# Nanobody variants against a SapC family protein

The target, a SapC family protein from Sphingomonadaceae: MAAPVLLNNIDHRDLRVAIGHHARFGDAINQTRVFPSEFEELQREYAILLRRDEGGVLYATILLGLDPDENLFLTGDRWEARYIPATRARGPFSIGHDATGEPMVFVDPEHPRLTAEGFPVFREHGGNAPLLDHVSAMLQRIYEGVQTERAMYDAWAALDLLTPAVLQLDLDEGRRYNVPDCLTIDTARLAALEAGALGDLHAQDYLRPAFWMASSLGNLRHLIDRKLSRDAHG

The starting nanobody (both chains numbered sequentially): ELQLVESGGGLVQAGGSLTVSCAASGFTFSRYPMHWSRQAPGKERELVATISRGGSTKYADTVKGRFTISRDNAKNTLYLQMNSLKPEDTAMYYCAYSTSKVPNVSWWGQGTQVTVSG

Structure prediction before any mutation:
């Protein structure tokens, strides 16, 4: 396994990257980490949930499937959604730091998306190709989200807004799925916040994402529908 | 056509000074951050110095106090003044432009060789 390397137009002049989404690119996953910077897009199609890692640190995730290695948004080479989470849309690229501490685009030189049949990263006659512009935007969303997520989630927790999400998903009479260890926004507590606390959340732009997370749970029905439709059509 | 052409490299004695320059064309030079990177034999490329659109600079720890990056937007030219040169500074030096976005993406020229003897 090779470490990511600094992306540059000299060493990677002829680099090409496959677009599309498929298990062969690592997209057959039943959840992925997401960030506050993309909650507005995500809440329209995905259930956004919080979890704690082994160190007790809060992070956000979306559900993509119910079984291991299942992504119910994948059909053929397409991710069937209007918005693809940045952790998947970035493809083989990541953020690293150079010798001066600047955040730079890095690439995994052994990533399965690197293929001669893909799209160029750099223009033939100089400059960045449109693919790289799109990737950079996705990485920027990750960077911005990482910078703000801890403070926002901690502010929610400090106001006692987090509650266990009881996710028992009944598909049909023979199948029930439980998704353990998830947290969500308690909408009753959110509605009961005093004006001062509400104003503080709003001023830091922590209020809209709380509503987006709470509202997003309605998308669990759509996830179940995707599962049932896939089983019926094979 | 986007071009970055480095020049001014050469052989210099340890303790000496050298200025390398980079002529830029094919883009609006004044609207982009610029930087110098270098690659020594057997080593990975490293960022040496950056300069923002407005002239704010940053330097790698290995060159702080010895190197000065500057730009002349009227001439579309980037400069690196290198003082108190050490044999460890021997490398191919590359001019690059970067987006102002985070994370940065760089496009590099062909480079100019600086060799420090002594």

Every structure and every gain, loss or tie described here was computed rather than measured.

1. According to the prediction, V102L with V105Y made the binder far worse at holding the target. In the starting CDR3 loop, binder Val102 lay against target Pro103 and Tyr143, and binder Val105 against target Val105 and Leu132. The mutant could not be placed reliably on the target. Added bulk may have been responsible, but neither substitution was tested alone. The starting design remained the incumbent.

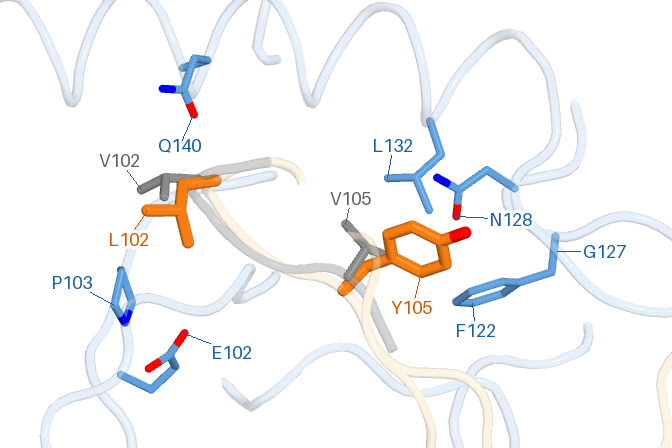
V102L and V105Y, with old side chains in gray, new ones in orange, and target residues including Pro103, Phe122 and Leu132 in blue. Dashes in these pictures mark polar contacts in a single prediction; the description keeps to bonds found in a majority of the models.

2. The pair V102I and N104D, also in CDR3, brought no appreciable predicted change from the incumbent. Isoleucine kept the valine's partners. Aspartate, like asparagine, touched target Met104 and formed backbone-to-backbone hydrogen bonds with target Pro103 and Val105, a strand pairing that does not directly involve the side chain. Neither substitution was kept.

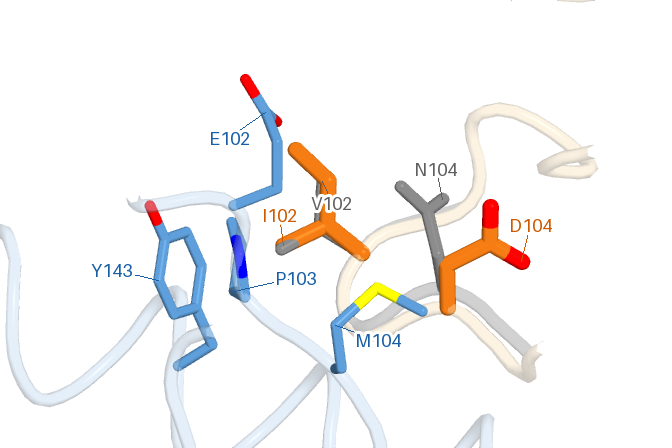
V102I and N104D beside target Glu102, Pro103, Met104 and Tyr143.

3. The W107Y mutant was predicted to bind about as well as the incumbent. At the end of CDR3, tyrosine met target Asn9, Phe122, Gly126 and Gly127, as tryptophan had, and added a hydrogen bond to the Gly127 backbone. One aromatic ring apparently could stand in for another here. Tryptophan stayed.

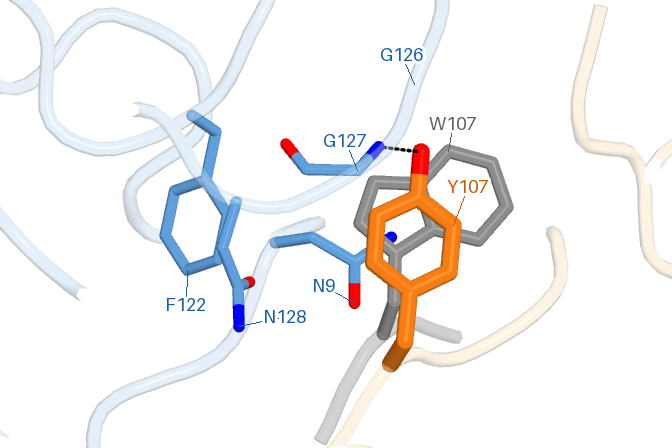
W107Y among target Asn9, Phe122, Gly126 and Gly127.

4. By the prediction, V102K made the binder better at holding the target. Lysine preserved the contacts with target Pro103 and Tyr143 and added a salt bridge to target Glu102. A polar side chain may suit this spot better than valine, though the gain need not have come from the charge pair itself. This mutant became the incumbent.

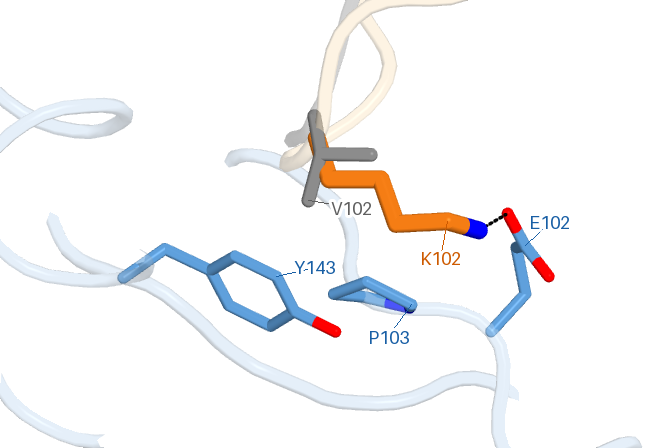
V102K with target Glu102, Pro103 and Tyr143.

5. N104L with V105A was a computed improvement on the incumbent. Leucine gave up the asparagine's hydrogen bond to target Glu102 and rested against that residue instead, retaining the backbone pairing and the contact with target Met104. Alanine still reached target Leu132, but no longer target Val105. The leucine's nonpolar surface may have helped, although the two effects were not separated. Both substitutions were carried forward.

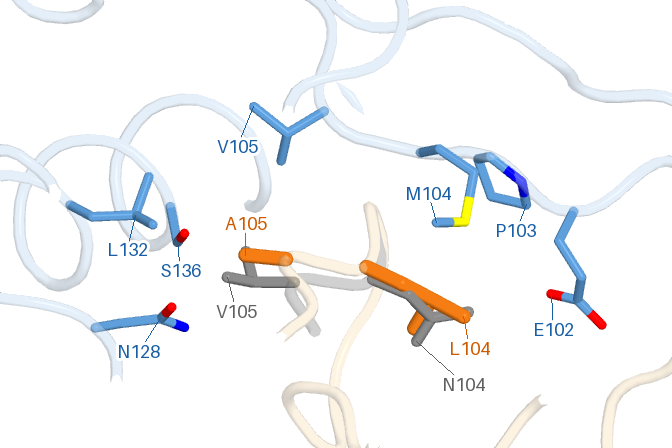
N104L and V105A near target Glu102, Met104, Val105 and Leu132.

6. The mutant carrying T50W and K102W was predicted to bind far worse. Binder Thr50, in CDR2, had touched target Thr100, while binder Lys102 had engaged target Glu102, Pro103 and Tyr143. With both tryptophans, no dependable binding arrangement emerged. Crowding was plausible but could not be assigned to either position, and both were discarded.

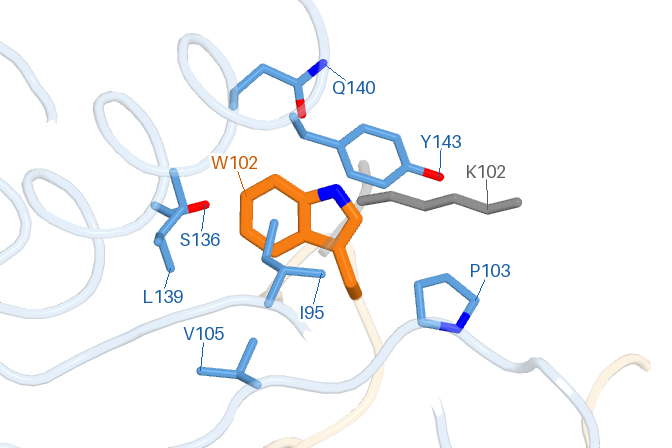
K102W with target Pro103, Leu139, Gln140 and Tyr143.

7. In the prediction, L104D with A105I left the binder far worse at holding the target. Aspartate kept the backbone pairing but lost the leucine's contact with target Glu102, while isoleucine reached target Val105 as well as Leu132. The binder shifted, and its framework lost contacts with target Ile10, Asp11 and Asp98. An acid near target Glu102, a rigid β-branched side chain at binder position 105, or both may have been the cause. The incumbent stood.

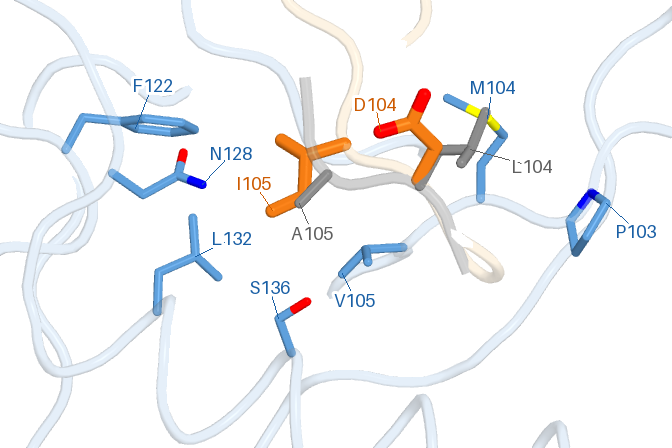
L104D and A105I beside target Pro103, Met104, Val105 and Leu132.

8. S106M registered as a predicted improvement on the incumbent. This CDR3 serine had only grazed target Asn9, Met104, Phe122 and Asn128, whereas methionine settled against Met104, probably supplying useful hydrophobic contact. The binder's Glu1 and Leu2 also gained contacts with target His125, including a backbone hydrogen bond, while its Arg45 let go of target Ile10 and Asp11. The substitution was retained.

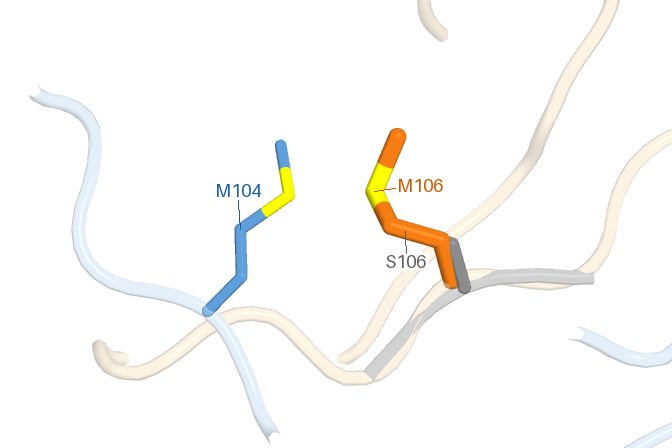
S106M next to target Met104.

9. The K102D mutant was expected to bind about as well as the incumbent. Aspartate stayed against target Tyr143, lost target Pro103, and replaced the salt bridge to target Glu102 with a close approach of like charges. New contacts elsewhere, including a hydrogen bond from binder Thr99 to target Asn128, may have compensated. Even so, the tie suggested that the salt bridge was dispensable. Lysine remained.

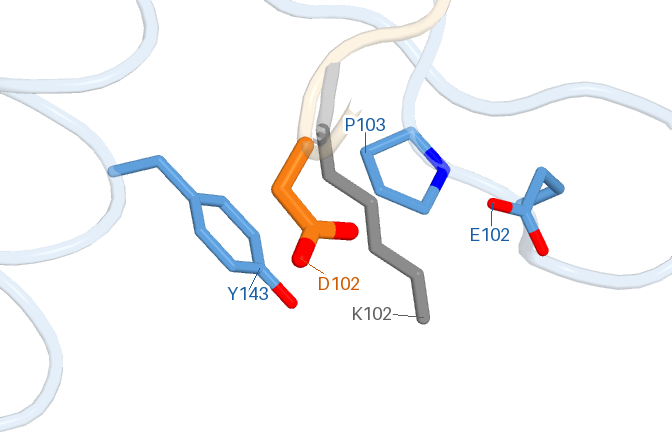
K102D with target Glu102, Pro103 and Tyr143.

10. According to the prediction, L104I with W107Y weakened the binder's hold. Both new residues kept their predecessors' contacts, and tyrosine again bonded to the backbone of target Gly127. The losses lay elsewhere, at target His125, Asp98 and Leu132. Because W107Y alone had been neutral, suspicion fell on the β-branched isoleucine, although that comparison involved an earlier incumbent. Neither substitution was adopted.

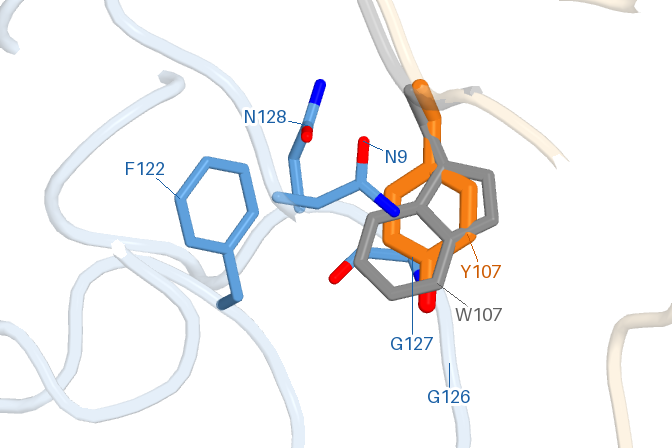
W107Y near target Asn9, Phe122, Gly127 and Asn128.

11. W107Q was a computed regression from the incumbent. Glutamine formed hydrogen bonds with target Asn128 and the Gly127 backbone but lacked the tryptophan's contact with target Gly126. Binder Lys58 also lost its salt bridge to target Glu102, and binder Ala105 parted from target Leu132. Extra hydrogen bonds seemed a poor exchange for a flat ring against this glycine-containing loop, and tryptophan was kept.

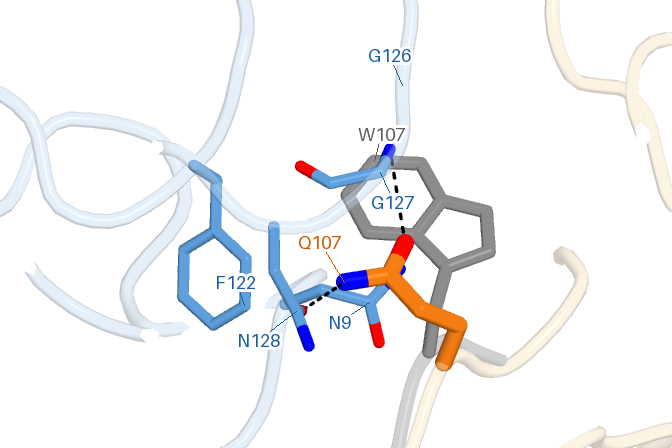
W107Q among target Phe122, Gly126, Gly127 and Asn128.

12. The A105G mutant was predicted to bind far worse. Alanine had touched target Leu132 and made a backbone hydrogen bond to target Asn128. Glycine did neither, and merely brushed target Val105. Removing the methyl group probably both emptied a hydrophobic site and loosened CDR3. The incumbent was unchanged.

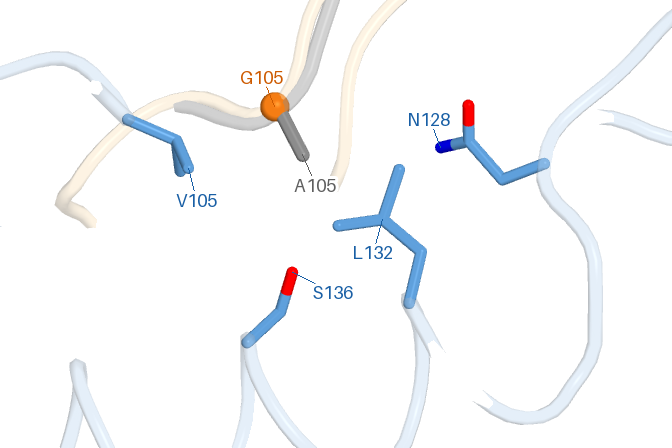
A105G with target Val105, Asn128, Leu132 and Ser136.

13. As modelled, K101L made the binder no better or worse at holding the target. Both side chains at this CDR3 position leaned on Gln140 in a target helix, which suggested that the contact did not depend on charge. Lysine stayed in place.

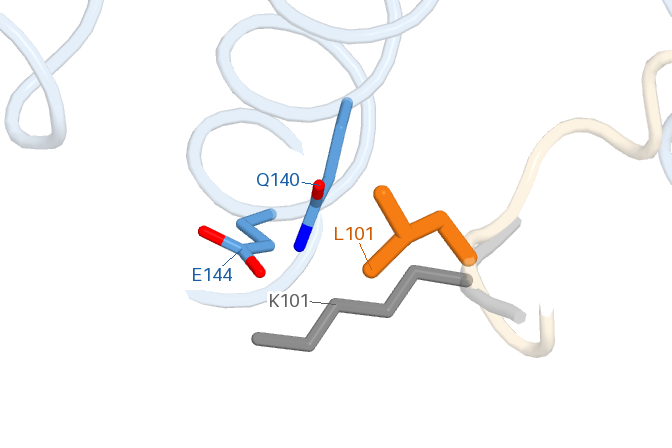
K101L beside target Gln140 and Glu144.

14. P103T was a large predicted regression from the incumbent. The binder's CDR3 proline had nestled among target Ile95, Pro103, Met104, Val105 and Leu139, where strands meet a helix. Threonine made no lasting contact, and the neighbouring binder Lys101 and Lys102 lost interactions too. The proline ring probably both filled this nonpolar site and fixed the loop's shape. The mutant was dropped.

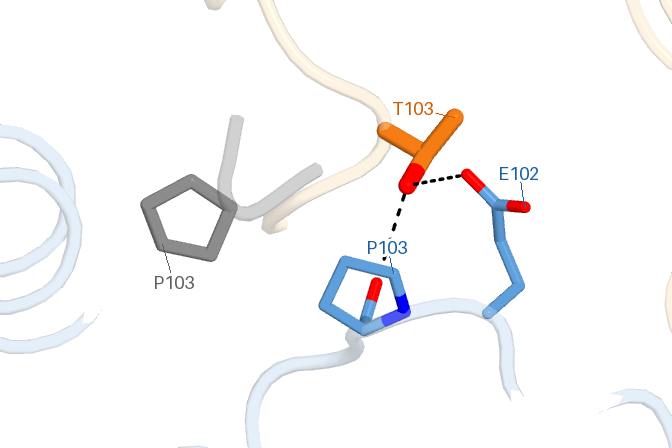
P103T near target Glu102 and Pro103, with the old binder laid onto the new pose.

15. The A105L mutant was predicted to bind the target better. Alanine's backbone hydrogen bond to target Asn128 disappeared, but leucine lay against target Val105, Asn128 and Leu132. Binder Pro103 also extended its contacts to target Gln140 and Tyr143. Leucine apparently filled space that alanine had left open, and this mutant became the incumbent.

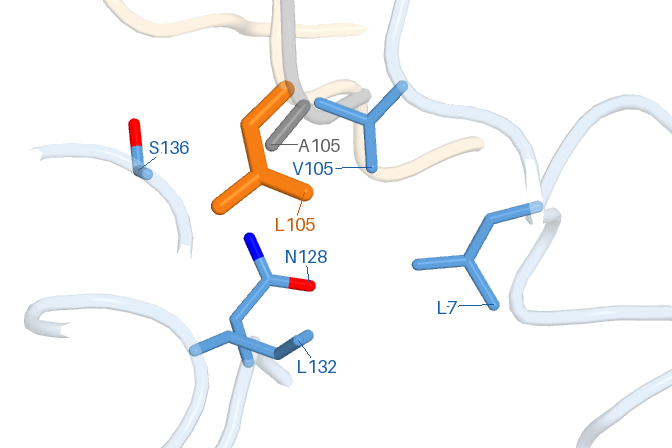
A105L among target Leu7, Val105, Asn128 and Leu132.

16. By the prediction, P103L made the binder far worse at holding the target. Leucine kept much of the proline's surroundings but lost target Met104 and Val105, and the contacts of binder Lys101 and Lys102 again suffered. Hydrophobicity alone thus seemed unable to replace proline's compact, constrained shape. Proline was retained.

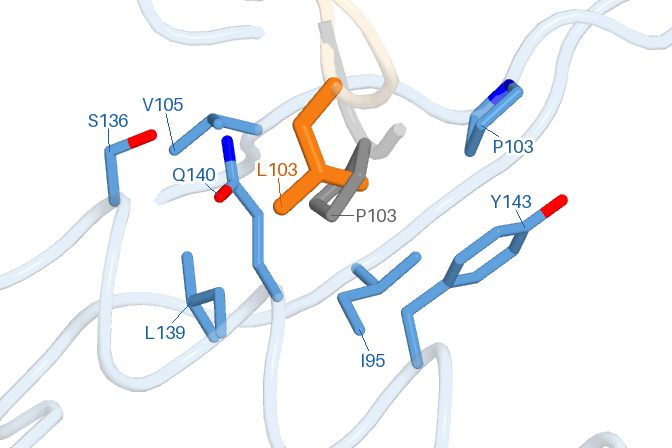
P103L with target Ile95, Pro103, Val105, Leu139 and Tyr143.

17. L105W was a large computed regression from the incumbent. Tryptophan kept the leucine's partners and added target Phe122, but binder Leu2 lost target Gly127, and binder Leu47 lost target Asp98 and Glu102. The bulky ring may have fitted only by displacing the framework, so the substitution's extra contact brought no net benefit. Leucine stayed.

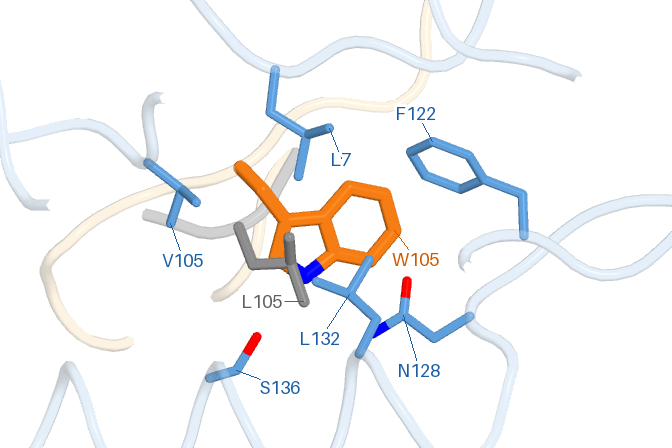
L105W beside target Val105, Phe122, Asn128 and Leu132.

The best design was mutant 15, which differed from the start by V102K, N104L, V105L and S106M. It was predicted to bind far better than the start, with a confidently modelled interface.

Its sequence: ELQLVESGGGLVQAGGSLTVSCAASGFTFSRYPMHWSRQAPGKERELVATISRGGSTKYADTVKGRFTISRDNAKNTLYLQMNSLKPEDTAMYYCAYSTSKKPLLMWWGQGTQVTVSG

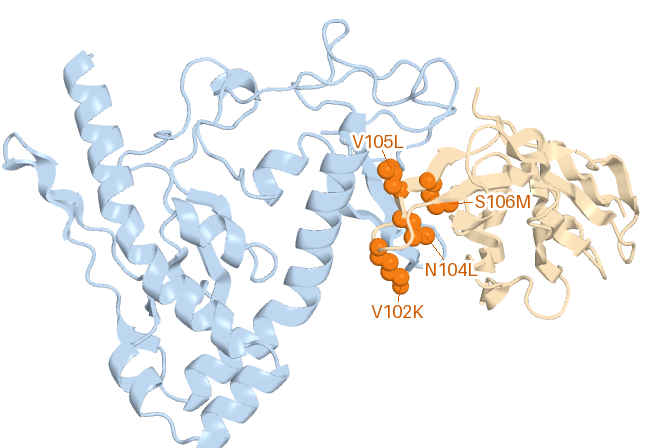
The final complex, with the target in pale blue, the binder in pale orange, and side chains that differ from the start as orange spheres.

The predictions favored an interface carried by CDR3, with binder positions 103 and 105 especially sensitive. Position 103 called for proline, seated between the target's strands and helix. Position 105 did best with leucine against target Val105 and Leu132. Between them, binder Leu104 paired its backbone with a target strand, though the benefit of that leucine was never isolated. Methionine suited binder position 106, and an aromatic ring suited 107. Position 102 accepted either charge, and 101 either lysine or leucine. Binder Leu2, Leu47, Lys58 and Trp108 supplied surrounding contacts but were never varied.

The predictions disfavored replacing binder Pro103, putting glycine or tryptophan at 105, and trading the ring at 107 for glutamine. Paired substitutions that added considerable bulk also fared poorly. Overall, they favored side chains of fitting size and shape over ones that merely added hydrogen bonds.